User: The target is a ferritin-like domain-containing protein from an Acidobacteriota bacterium, possibly just one domain of it, and the binder is a nanobody.

Target sequence: MLATARAAGVASPALAALTGGKALARTEETDLEILSAALLLEHHAIALYGHGLKLSLFPPGLRAYATEFRGDHQGHRDTQAAIMEERGAVAPVPRDDYDFAHAPAGDDFVRLALEIEIAAQRAYTGLISHIRTSDYLLSAAFILIDEVRHMTVWQRVLGLRIY

Starting nanobody: QVQLQESGGGLVQAGGSLKLSCTASGLIFRIFSMGWFRQIARKKREFVASISGFVGTTNYLDSVKGRFIISRDDAKNTLYLQMNSLKPEDTAVYYCAASVLQLRPDRPSYYDYWGQGTQVTVSS

Here is the predicted structure of the unmutated complex.
């Protein structure tokens, strides 16, 4: 008597690991969840850069970069909040309790900014695979490019390996 | 509309075990770093354990290392804390938390969402 094994639809272990084995049926409600997560990330980045600029924690020669990158994150926030609002959803607002009171100054603060950009890049890379609507997908791709550009600048400034 | 709901707390004798669960909704669970914190009345929330999104990197409070095991099931949107060899000093309200950033897992201020908490009481 032959035990019958049914053919599984999973193409590779790597793909299954990336999806956690979950079916990828997507809705616009999933895009709203993605937008909400992305906005939390952007609010946190804006707060970090704002703190560093307000208290002069960036090395003086790097203030122009920090100002530009904060502006880019503000643009990312505005674009994604607008998409949520167009779809009838309430965009999450920033918290009022970010605690950067012990943030280091100088190159160590630049390392913290780099860490947030790396975390942002990883988050958007994961988010993109789940986006259903093409207009948001295009926006997310441009945002990811900005995150990688921010990473590259900080890596170069710190004398780290650039890929 | 994000909700984190803890369960599995209760009363247990010292040396016993409990497994806490935290079910998440309204977010893409696999993206989020997840953490467990605990709080005794009138004290600050204390970090217990964390597990990152994607790779699953874990961190533990020194006093629970080797006794507690954090894990996650991304398919079920559920975070777990297996607590073994429980001691009376482990008595606390345990909170589940989620952060989209994997920056400072031991700092409550880096977490975006919090559960309501579940009571764990360890009797001698």
């Amino acid at each position: 008597m032959l035990a019958t094994a049914r053919a599984a639809g999973v193409a590779s272990p790597a793909l299954a690991a990336l999806t956690g084995g979950k079916a990828l049926a997507r809705t616009e409600e999933t895009d709203l969840e993605i937008l909400s997560a992305a906005l939390l990330l952007e609010h946190h980045a804006i707060a970090l850069y704002g703190h560093g600029l307000k208290l002069s924690l960036f090395p003086p020669g790097l203030r122009a970069y920090a100002t530009e990158f904060r502006g880019d994150h503000q643009g990312h926030r505005d674009t994604q909040a607008a998409i949520m609002e167009e779809r009838g959803a309430v965009a999450p607002v920033p918290r009022d309790d970010y605690d950067f009171a012990h943030a280091p100054a100088g190159d160590d603060f630049v390392r913290l900014a780099l860490e947030i950009e790396i975390a942002a890049q990883r988050a958007y890379t994961g988010l993109i695979s789940h986006i259903r609507t093409s207009d948001y997908l295009l926006s997310a791709a441009f945002i990811l490019i900005d995150e990688v550009r921010h990473m590259t600048v900080w890596q170069r400034v710190l004398g780290l390996r650039i890929y | 509309q994000v909700q984190l709901q803890e369960s599995g707390g209760g009363l247990v004798q010292a040396g016993g075990s409990l497994k806490l669960s935290c079910t998440a909704s309204g977010l893409i669970f696999r993206i989020f770093s997840m953490g467990w914190f605990r709080q005794i009345a009138r004290k600050k929330r204390e970090f217990v354990a964390s597990i990152s999104g994607f790779v699953g990197t874990t961190n533990y409070l020194d006093s629970v290392k080797g006794r507690f095991i954090i894990s996650r099931d991304d398919a079920k949107n559920t975070l777990y804390l297996q607590m073994n060899s429980l001691k009376p000093e482990d008595t606390a309200v345990y909170y589940c938390a989620a952060s989209v950033l994997q920056l400072r897992p031991d700092r409550p201020s880096y977490y975006d969402y919090w559960g309501q908490g579940t009571q764990v009481t360890v009797s001698s």

Where is the site?

Expert: It spans the target's helical stretches T30 to H44 and L112 to H130, plus a loop from R95 to H102. Numbering is sequential along each chain, with no antibody scheme, and all mutations are in the nanobody. The structures and every gain or loss in binding are computed predictions, unconfirmed by measurement.

User: What does G26N do in CDR1?

Expert: It is predicted to be strongly beneficial. Glycine has no steady contact, while asparagine grazes target E33. In CDR3, R104 and Y110 gain contacts with target H102, though V100 loses target L40 and Y110 loses target F100. So faint a touch at E33 hardly explains the gain. This variant becomes the current lead.

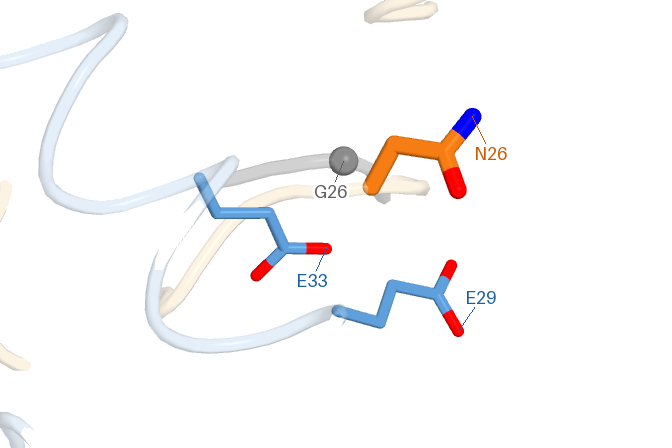
G26N beside target E29 and E33, with the old side chain gray, the new one orange and target residues blue. Only one of the repeated predictions is pictured each time, with dashes for its possible hydrogen bonds; the text counts only contacts that most of the models share.

User: How about S109P+D112G in CDR3?

Expert: The pair is predicted to be strongly deleterious, and no reliable binding pose emerges. In the current lead, S109 makes a backbone hydrogen bond to target R95, and D112 forms a salt bridge with that arginine while resting on target L40. Glycine removes the charge and proline constrains the backbone, so either could undo this anchor.

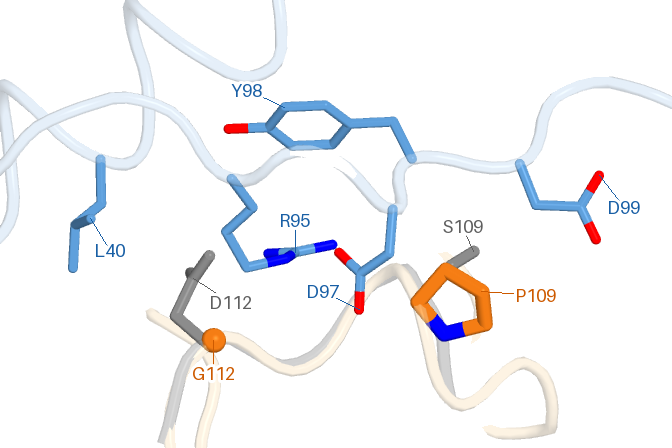
S109P+D112G overlaid on the earlier pose, near target L40, R95, D97, Y98 and D99.

User: And F54Y+Q102E?

Expert: These are predicted to be beneficial, and both enter the current lead. In CDR2, position 54 gives up its packing on target G126. In CDR3, E102 still brushes target A119 and now also R122, while the nanobody's I28 gains target H130. An acid near that arginine may help, but neither mutation is tested alone.

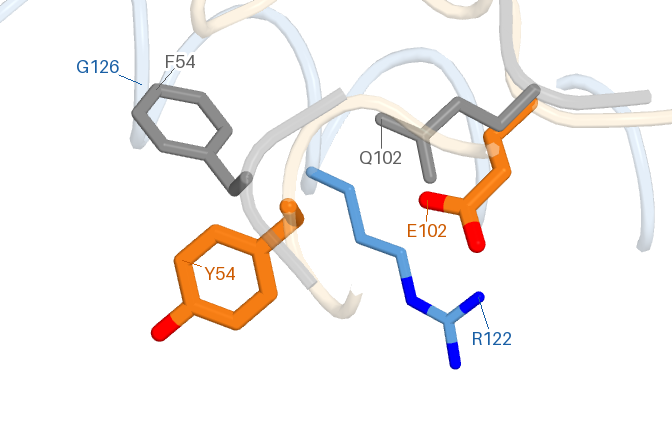
F54Y+Q102E with target R122 and G126.

User: What happens with I28L+M34L+Y54F?

Expert: The prediction is deleterious, so the current lead stands. In CDR1, position 28 keeps target I34 but trades H130 for E33, and position 34 has no steady contact as either residue. The restored F54 only skims target R122 and G126. Losing H130 might matter, though the three effects cannot be separated.

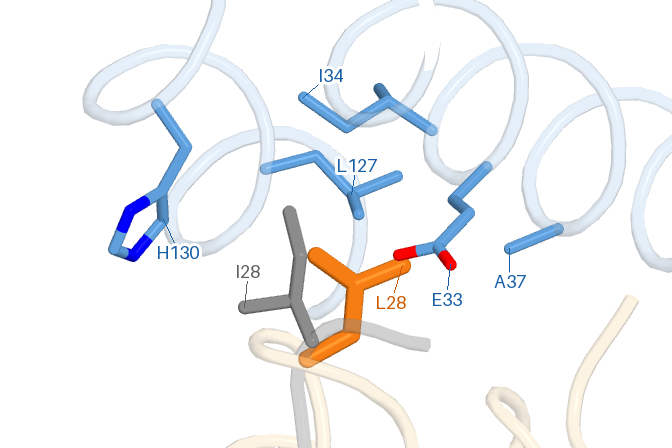
I28L among target E33, I34, A37, L127 and H130.

User: What about I28H alone?

Expert: It is predicted to be strongly deleterious. Histidine packs against target I34 and H130 just as isoleucine does, and the nanobody even adds contacts with target L40 and R122. The contacts do not explain the loss, but a polar ring may suit this spot less well than an aliphatic side chain.

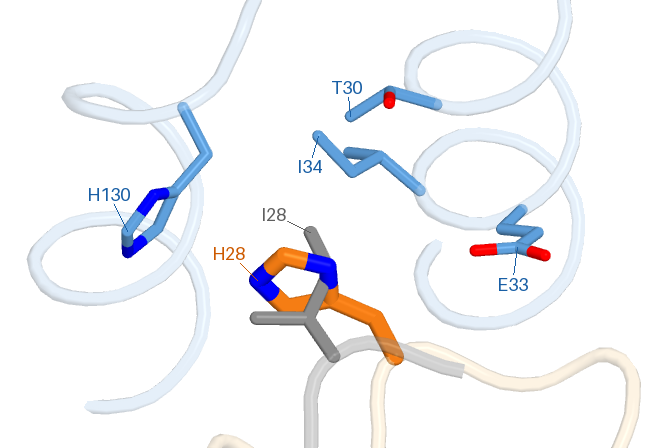
I28H with target T30, E33, I34 and H130.

User: How does I28R+S109T+Y111I fare?

Expert: This set is predicted to be strongly deleterious, with no dependable pose. Arginine puts a charge where I28 meets target I34 and H130. In CDR3, S109 bonds to target R95 and Y111 lightly touches it, so two β-branched replacements could distort that stretch. Any of the three may be responsible.

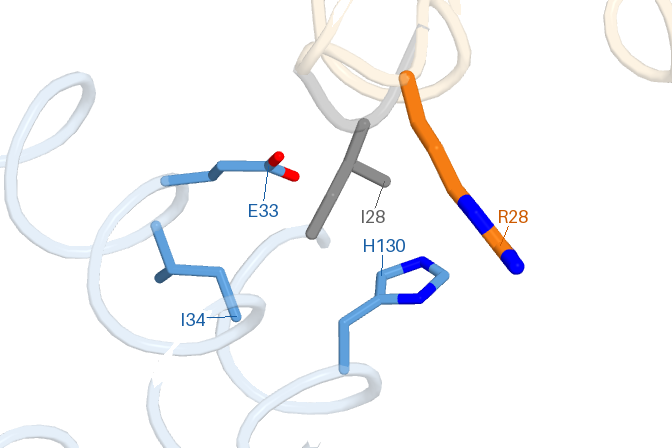
I28R superimposed on the earlier pose, beside target E33, I34 and H130.

User: Does N26H change anything?

Expert: It is predicted to be neutral. Histidine grazes target E33 as asparagine does, and the nanobody's Y110 gains a hydrogen bond to target H102. This peripheral position seems to need no asparagine in particular, though the current lead keeps N26.

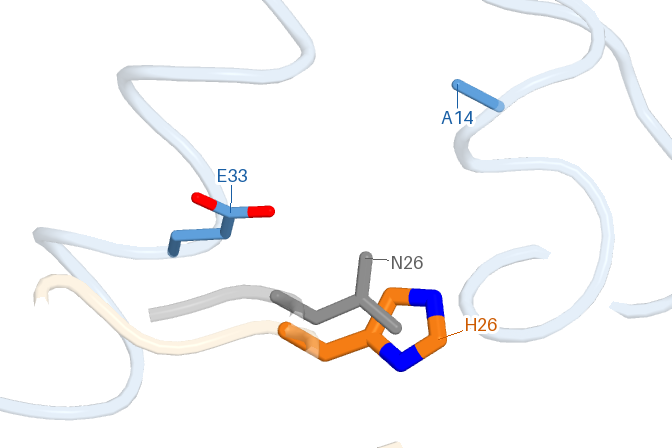
N26H with target A14 and E33.

User: And Y113L in CDR3?

Expert: Neutral is the prediction here too, so Y113 stays. Both side chains lie against target L40, which suggests that hydrophobic contact matters more than the ring or its hydroxyl. The bond from the nanobody's Y110 to target H102 appears again, without a net gain.

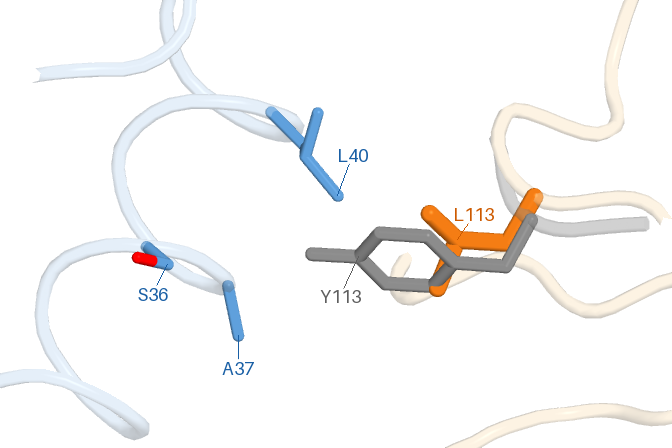
Y113L next to target S36, A37 and L40.

User: What does I28T give?

Expert: A change predicted to be deleterious. Threonine makes a backbone hydrogen bond to target E33 but loses isoleucine's packing on target I34 and H130. The bond apparently cannot make up for a smaller, more polar side chain.

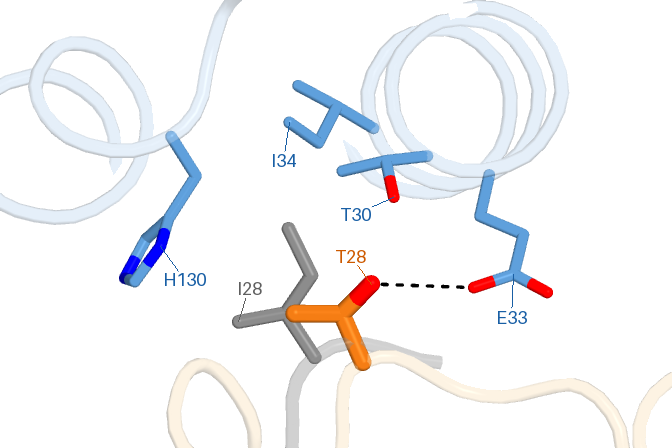
I28T near target T30, E33, I34 and H130.

User: What about L101A in CDR3?

Expert: It is predicted to be deleterious. Leucine nestles among target L41, H44, I116 and A119, bridging the two helical stretches. Alanine only just reaches L41 and A119, probably leaving this largely hydrophobic pocket underfilled.

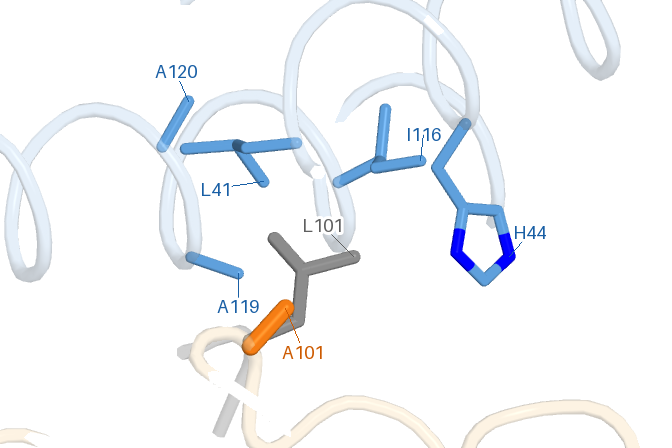
L101A amid target L41, H44, I116, A119 and A120.

User: How does V100I+Y110Q+Y113N compare?

Expert: Against the current lead, this CDR3 trio is predicted to be strongly deleterious. I100 keeps target L41 and adds A123, but Q110 retains little of tyrosine's packing on target H44, and N113 lets go of target L40. The nanobody's E102 gains a salt bridge to target R122, while its R107 loses target H102. Replacing two packed rings with polar amides is the likelier cause, although no mutation is isolated.

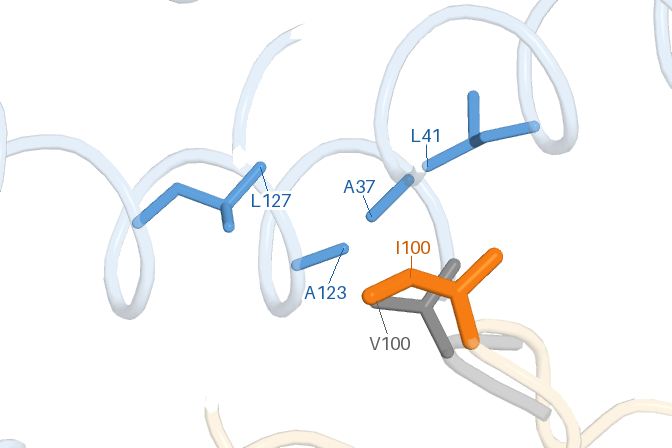
V100I with target A37, L41, A123 and L127.

User: And L27G+V100A+L101Q?

Expert: The combination is predicted to be strongly deleterious and yields no trustworthy pose. L27 in CDR1 only brushes target E33, whereas V100 and L101 both pack on target L41. Shrinking one and making the other polar plausibly weakens the hydrophobic center of the interface, though L27G may contribute.

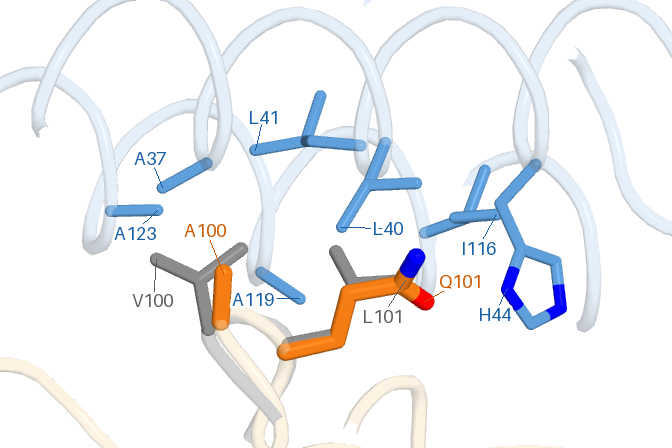
L101Q+V100A placed on the earlier pose, among target A37, L40, L41, H44, I116, A119 and A123.

User: What comes of N26G+L101G?

Expert: These are predicted to be strongly deleterious, and the pose is uncertain. N26 offers only a light touch on target E33, but glycine at 101 removes the whole side chain that fills the pocket at target L41, H44, I116 and A119. Since L101A already hurts alone, L101G is the likelier cause.

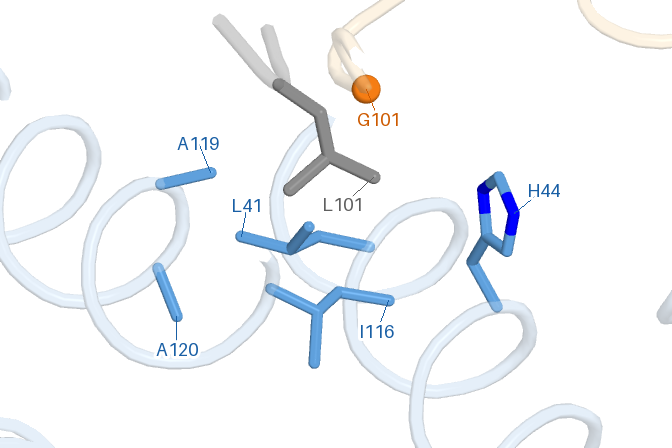
L101G with target L41, H44, I116, A119 and A120.

User: What about N26G+I28L+M34L?

Expert: Together they are predicted to be beneficial and become the current lead. G26 still grazes target E33, and L34 has no steady contact. L28 leaves target I34 but keeps H130 and adds E33 and L127. The nanobody's framework V2 and CDR1 L27 now pack on E33, and L27 adds a backbone hydrogen bond to it.

I28L+M34L also appears in the deleterious round with N26 and F54, whereas here it accompanies G26 and Y54. Glycine may let CDR1 settle differently around L28, but no single mutation can take the credit.

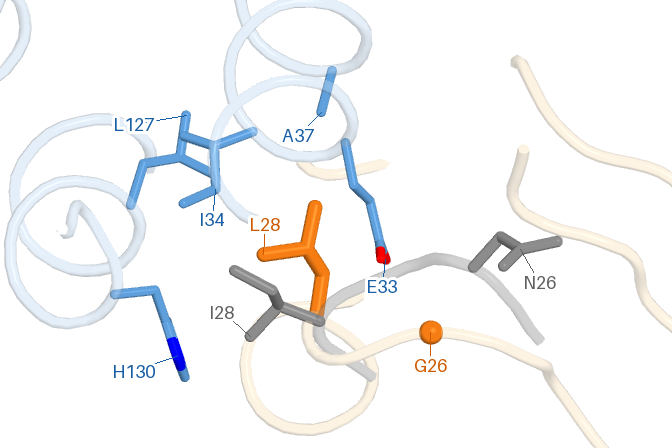
I28L+N26G with target E33, I34, A37, L127 and H130.

User: What does Y110R do?

Expert: It is predicted to be strongly deleterious, leaving no credible pose. In the current lead, Y110 packs on target H44 and F100 and hydrogen-bonds to target H102. A flexible, charged arginine probably cannot replace a flat ring among these aromatic neighbors.

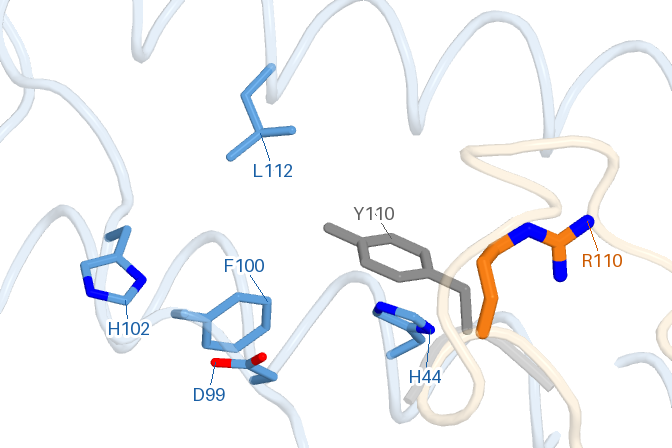
Y110R beside target H44, D99, F100, H102 and L112.

User: Which design comes out best overall?

Expert: The one carrying I28L+M34L+F54Y+Q102E relative to the start, with position 26 back to glycine. Its modelled interface is confident, and it is predicted to bind far better than the starting nanobody.

Final sequence: QVQLQESGGGLVQAGGSLKLSCTASGLLFRIFSLGWFRQIARKKREFVASISGYVGTTNYLDSVKGRFIISRDDAKNTLYLQMNSLKPEDTAVYYCAASVLELRPDRPSYYDYWGQGTQVTVSS

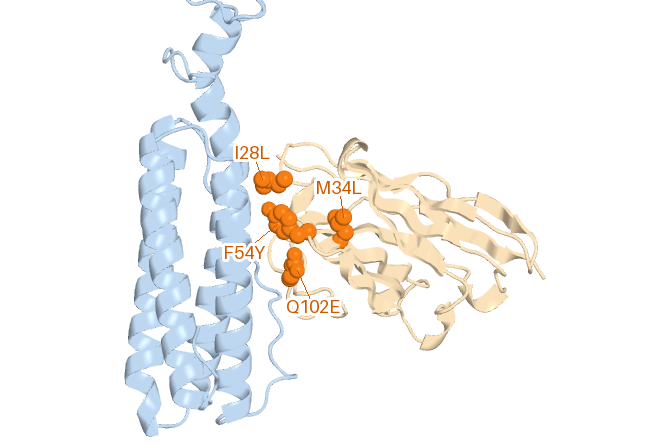
The whole final complex, with the target pale blue, the nanobody pale orange and side chains that differ from the start as orange spheres.

User: So what does this target want from a binder?

Expert: The predictions favor a hydrophobic CDR3 center: leucine at 101 in the pocket at target L41, H44, I116 and A119, flanked by V100 and L103. They favor tyrosine at 110 against target H44, F100 and H102, and tyrosine or leucine at 113 on target L40. Around this center, the nanobody's S109 and acidic D112 hold target R95, and its R104 pairs with target E115, though the individual worth of these bonds is untested.

In CDR1, they favor isoleucine or leucine at 28 reaching target H130, with the choice apparently depending on the surrounding sequence. They weigh against polar residues at 28, a small side chain at 101, arginine at 110, and replacing S109 and D112 together with proline and glycine.